The target is a DUF4240 domain-containing protein from Sphingomonas deserti.

Target sequence: MRNHVRAAAMLTILCGTPCGASEAPAADQKERAMVTNGMDEARFWALIEQFGRPDREARLAALRAALADLEPDDIQRFQAQFDRQMWRSYRWDLWGAAFVAMGGASDDGFEYFRAWLIAQGRDAFERVLGSPDSLADIAPNDADAMEFEHILYVAPEIWSEKTGKSPAEMIRFDPGSEVQSGPQGTPFREDDALLARQYPHLWRRFTSAGM

Starting binder: GIDYEFIEFLQEKVKKAFKELQEAQRIAEENAGNPDLAPETAQEAKNANIKFLFRQVDLETFIEKMLAAVAKAQ

Here is the predicted structure of the unmutated complex.
Amino acid sequence: MRNHVRAAAMLTILCGTPCGASEAPAADQKERAMVTNGMDEARFWALIEQFGRPDREARLAALRAALADLEPDDIQRFQAQFDRQMWRSYRWDLWGAAFVAMGGASDDGFEYFRAWLIAQGRDAFERVLGSPDSLADIAPNDADAMEFEHILYVAPEIWSEKTGKSPAEMIRFDPGSEVQSGPQGTPFREDDALLARQYPHLWRRFTSAGM
Amino acid sequence: GIDYEFIEFLQEKVKKAFKELQEAQRIAEENAGNPDLAPETAQEAKNANIKFLFRQVDLETFIEKMLAAVAKAQ
């Protein structure tokens, strides 16, 4: 009981307000649900794809400018849709593909890889989710080129600047009440024969054994 | 029942995450206020602040869902 009480008190102090201010009035809950459902997918992908520039800094600057023209709630809806796509791609089979292509992938590396994959546009993203080995068709040779961490921070930055609020106050995508303890699916094994069988085109392209 | 060792583990993890965020914010503010630093360093400081704020919120959300699941099981 003493440690449970201390944990609850520390969470209250760190949060500043209770997480899941879901006890807000019904009208506020409806607005939160509208934001959490995210931007229309076609509009989201149009924004992602209009910035397909080779220079990452130019791409980030263009996205910043486009989001700055949006109302704050639409910026939150953009972020919620981005979060939803990050959640959809949090899968062991995709992590195995990234592991082969990048010569290993930490938790953070896989997060930045998924952001990079979203940045490749709807068709590439959906194709690789449907068949992770098809990553071999679009992946650059350099592992660092498959990580796009900075795109994760653009919408929160612009929203915070426009509202004067902390990014921590953004309404974010919520996949539901169920606790997600890890990626969907079955963990891949770091076994050359299994990886080569599951990811034959990636294996051939990115490992010396596949040559 | 409630696993007090697990709750104590979460308490220390959250406390550590909060301290790391505060230090990252302190460093970010120092870098943003340093006229000798390049604009890209100031941008990295903004990015670091957002990163750790989101990780704190995500940790708090995970803990809340875990506590709700425990309460439902009782």

All structures and effects on binding are computed rather than measured, with a model's score for the interface deciding each outcome.

Q: Binder Y4, in helix 1, has no lasting contact with the target. What does Y4Q do?

A: The mutant is superior by the score and becomes the current lead. Q4 makes no lasting contact either, but the pose shifts: binder K15 meets target L14, and binder F18 and E60 meet target M10, while binder K51 loses its hydrogen bond to target Y112. The benefit seems indirect.

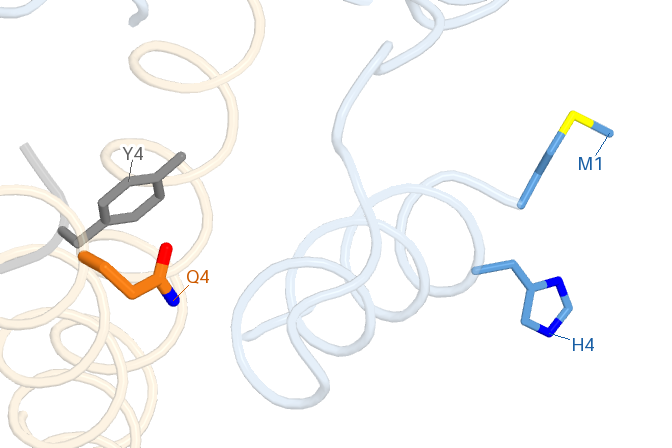
Y4Q near target M1 and H4, with the old side chain gray, the new one orange and target residues blue. Each close-up shows one of several predicted models, with close polar atoms joined by dashes; the description keeps to bonds found in a majority of the models.

Q: In helix 2, binder F54 rests on target P156, P167 and R172. Binder K65 forms a salt bridge with target D174, hydrogen-bonds to the G176 backbone and touches S177. How do F54Y and K65Y fare together?

A: They are predicted to destabilize the complex greatly. Y54 exchanges target P167 for M170, Y65 lies against target V179, and the pose moves. Losing the lysine's charge pairing is a plausible cause, though the two edits cannot be separated.

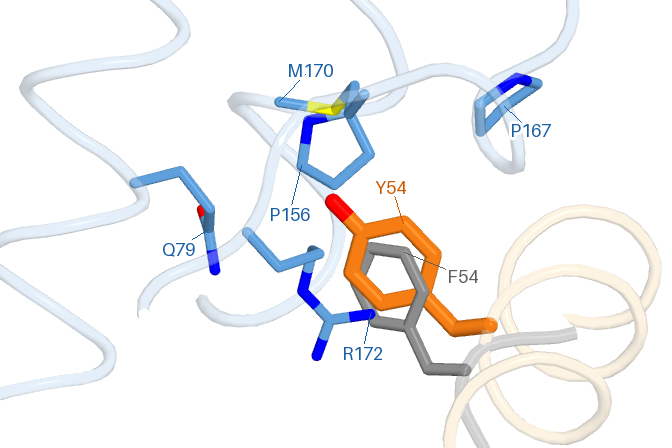
F54Y with target Q79, P156, P167, M170 and R172.

Q: Also in helix 2, binder E60 lies against target R6 and M10, and binder E64 grazes target V5 and R6. What about E60W with E64Y?

A: By the score, this mutant is far inferior. The model cannot place it reliably, so its contacts are unknown and neither aromatic can be singled out.

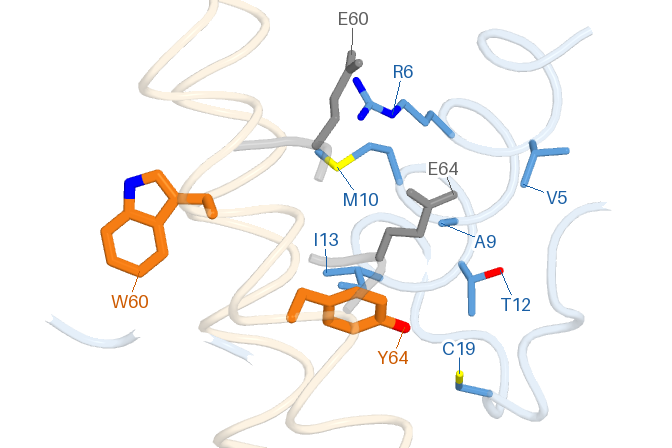
E60W and E64Y laid onto the earlier pose, with target residues including V5, R6 and M10.

Q: Binder E44 hydrogen-bonds to target H150, while K72, near the end of helix 2, has no steady partner. What follows from E44Y and K72R?

A: Predicted stability hardly changes, and the current lead stays. Y44 only brushes target H150, R72 remains unpaired, and binder L67 picks up target T12. The hydrogen bond appears dispensable here.

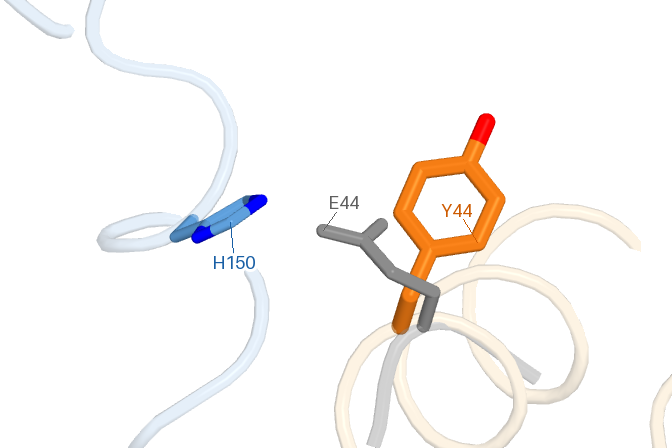
E44Y beside target H150.

Q: Binder F6, in helix 1, has no regular target contact, and binder E60 touches target R6 and M10. What happens with F6H and E60K?

A: The pair is predicted to stabilize the complex, and joins Y4Q in the current lead. H6 sits against target S181 and hydrogen-bonds to its backbone, while K60 has no steady partner. In the shifted pose, binder D3 also bonds to target S181, and binder F9 and K13 reach target D107, the lysine through a salt bridge. Anchoring helix 1 probably outweighs the few packing contacts lost, but the credit belongs to both edits together.

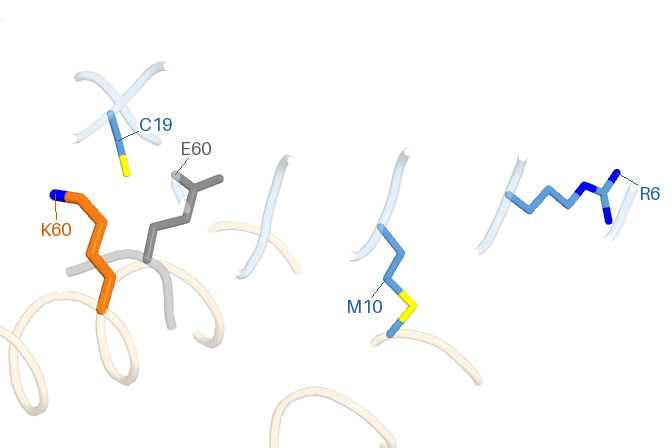
E60K with target R6, M10 and C19.

Q: Binder M66, in helix 2, leans on target V179. Does M66Q make a difference?

A: The score is essentially level, so the edit is dropped. Q66 loses the contact, as does binder F62, but binder K65 now touches target V179 and binder K51 pairs with target D108. These gains may compensate.

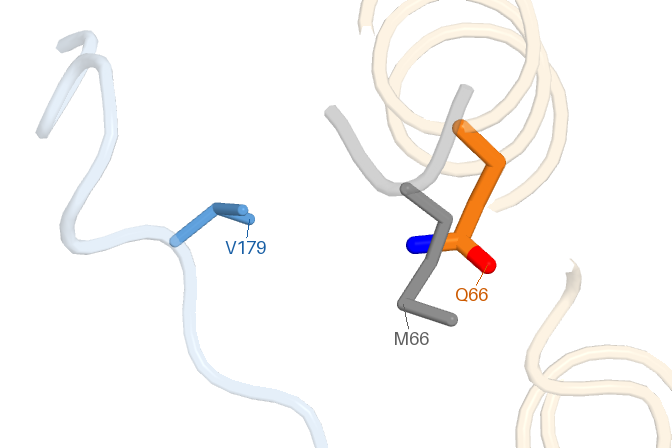
M66Q beside target V179.

Q: Binder E44 bonds to target H150, and binder F54 covers target P156, P167 and R172. What comes of E44Q with F54E?

A: The mutant scores about the same as the current lead, which stands. The pose shifts, Q44 keeps the hydrogen bond, and E54 forms a salt bridge with target R172. That pairing may make up for the ring's lost packing.

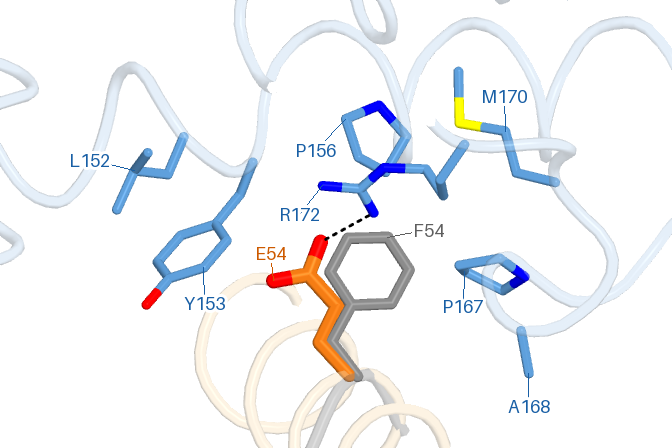
F54E among target residues including P156, P167 and R172.

Q: Binder K13, in helix 1, forms a salt bridge with target D107. What if K13E reverses its charge?

A: The complex is predicted to be about as stable, and K13 is retained. E13 sits near the like charges of target D107 and D108, but the pose adjusts and binder K51 switches from target E149 to D108. Rearrangement may absorb the expected repulsion.

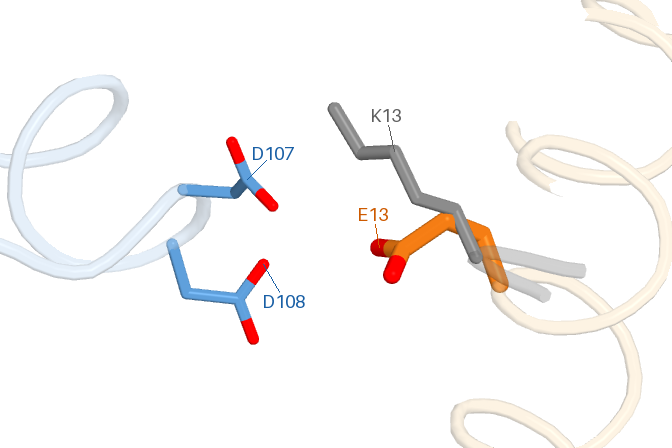
K13E with target D107 and D108.

Q: In helix 2, binder V57 touches target A168, and binder K60 has no steady partner. How does V57F with K60F compare?

A: It is much inferior by the score. F57 lies on target R172, and F60 just reaches target L14. The binder shifts, losing the hydrogen bonds from its D3 and H6 to target S181. The added bulk may not fit the earlier pose.

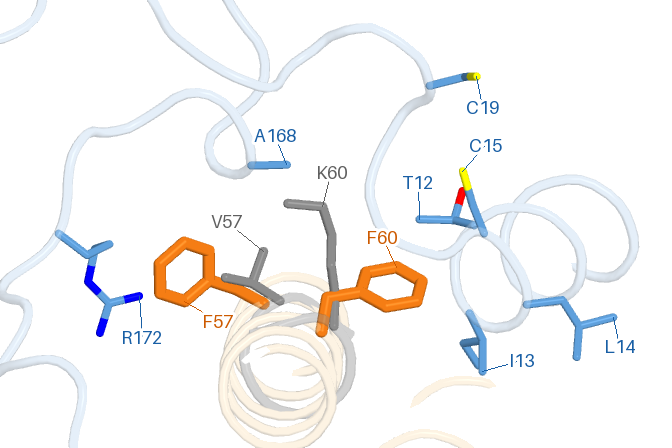
V57F and K60F with target residues including L14, A168 and R172.

Q: Binder Q43 hydrogen-bonds to target E157, while Q56, further along helix 2, makes no lasting contact. What do Q43F and Q56F bring?

A: A large destabilization is predicted. F43 trades the hydrogen bond for packing on target R64, and F56 finds target L14. Helix 1 slips, with binder H6 bonding to the backbone of target V179 instead of S181, and binder F9 leaving target D107. Either edit could be responsible.

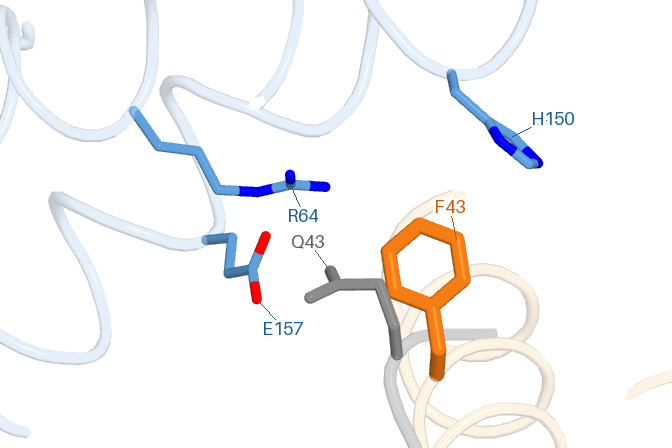
Q43F with target R64, H150 and E157.

Q: Binder Q56 has no steady partner on the target. What does Q56L do alone?

A: This mutant is far inferior by the score. L56 nestles against target M10 and L14, and helix 1 slips as it did in the mutant carrying Q56F. A hydrophobic side chain here seems to draw the binder into a less favorable pose, so extra packing need not help.

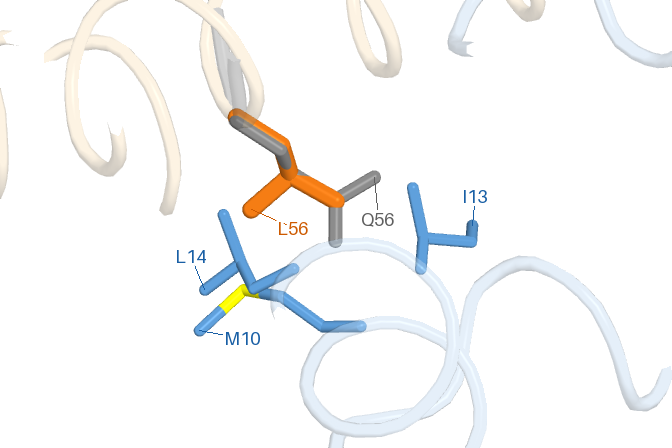
Q56L with target M10, I13 and L14.

Q: In the current lead, binder F18 of helix 1 has no steady target contact. What is the effect of F18Y?

A: The score barely moves, and F18 stays. Y18 also remains off the target, although binder K46 loses its salt bridge to target E161. There is apparently room for the hydroxyl.

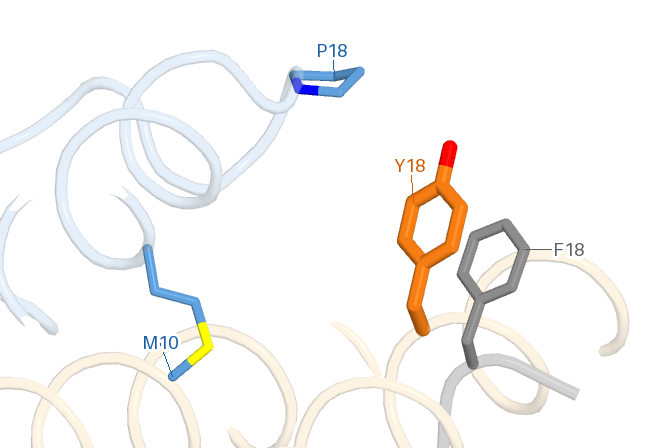
F18Y near target M10 and P18.

Q: Binder F62, in helix 2, presses on target V179. How does F62N fare?

A: It is predicted to destabilize the complex severely. N62 holds no contact, the pose changes, and binder D3 and H6 let go of target S181. The ring probably helps hold this target loop near helix 1, which a small polar side chain cannot do.

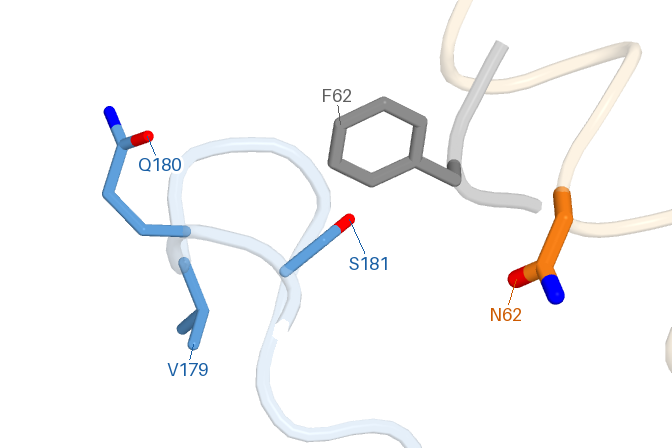
F62N with target V179, Q180 and S181.

Q: Binder V14, in helix 1, lacks a steady contact, and binder A69, in helix 2, grazes target V179. What about V14A with A69Y?

A: The score puts this mutant far below the current lead. A14 skims target L14 and Y69 rests on target V179, but the pose shifts and binder D3 and H6 lose target S181. The tyrosine might crowd the loop, or the alanine might loosen the binder's own packing.

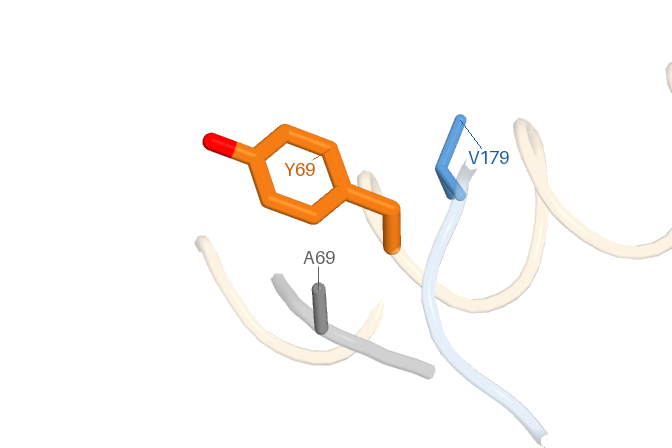
A69Y beside target V179.

Q: Binder F18 has no regular partner on the target. What happens with F18L?

A: Predicted stability falls sharply. L18 makes no target contact either, yet binder H6 moves from target S181 to V179, and binder F9 leaves target D107. Direct contacts do not explain this. Since tyrosine is tolerated, an aromatic ring may support the binder's own shape.

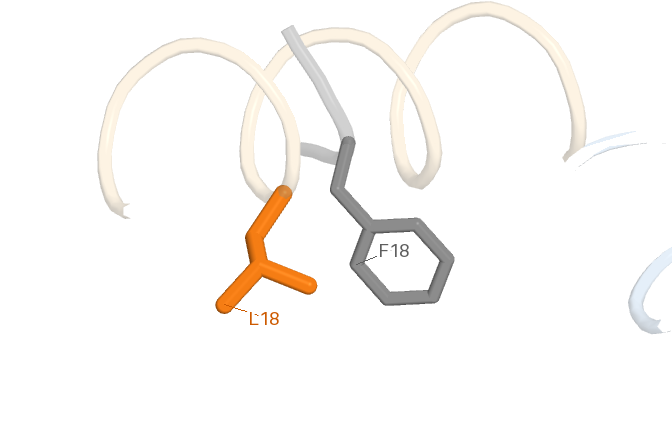
F18L, with the old binder laid onto the new pose and no target residue close enough to draw.

Q: Binder K51, in helix 2, hydrogen-bonds to target Y112, pairs with E149 and lies on Y153. Binder F54 covers target P156, P167 and R172. What results from K51F and F54M?

A: The mutant is greatly inferior by the score. F51 keeps only the packing on target Y153, M54 merely brushes target L152, Y153 and R172, and the shifted binder loses its D3 and H6 bonds to target S181. Weakening two neighboring anchors at once is the likely cost.

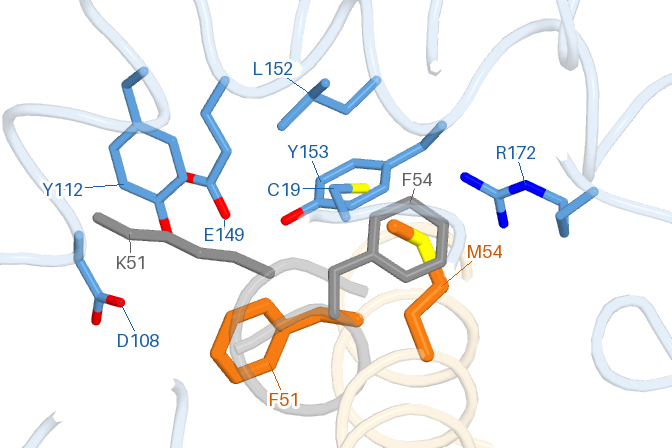
K51F and F54M with target residues including Y112, E149, Y153 and R172.

The best design overall carries Y4Q, F6H and E60K. It is far superior to the start by the score, and its interface is predicted with confidence.

Final binder: GIDQEHIEFLQEKVKKAFKELQEAQRIAEENAGNPDLAPETAQEAKNANIKFLFRQVDLKTFIEKMLAAVAKAQ

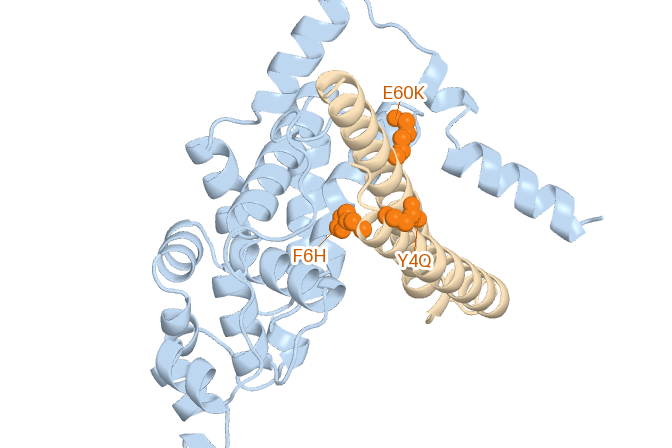
The final complex, with the target pale blue, the binder pale orange and the side chains that differ from the start as orange spheres.

The predictions favor a binder whose helix 2 lays hydrophobic side chains, I50, L53, F54 and V57, across target Y153, P156, P167 and A168, with aromatic F62 on target V179. Around this patch, positive binder residues meet target acids: K46 with E157 and E161, K51 with E149, R55 with D108 and E111, and K65 with D174. In helix 1, binder K13 and K16 pair with target D107 and D108, while hydrogen-bonding H6 and nearby D3 hold target S181.

Binder positions 13, 44 and 66 appear forgiving, and 54 accepts a glutamate that pairs with target R172, at least alongside E44Q. The predictions favor keeping binder position 18 aromatic and 56 polar, and avoiding a small polar residue at 62. Aromatic replacements at binder 43, 51, 57, 60, 64, 65 and 69 also look unfavorable, though each appears only alongside another edit.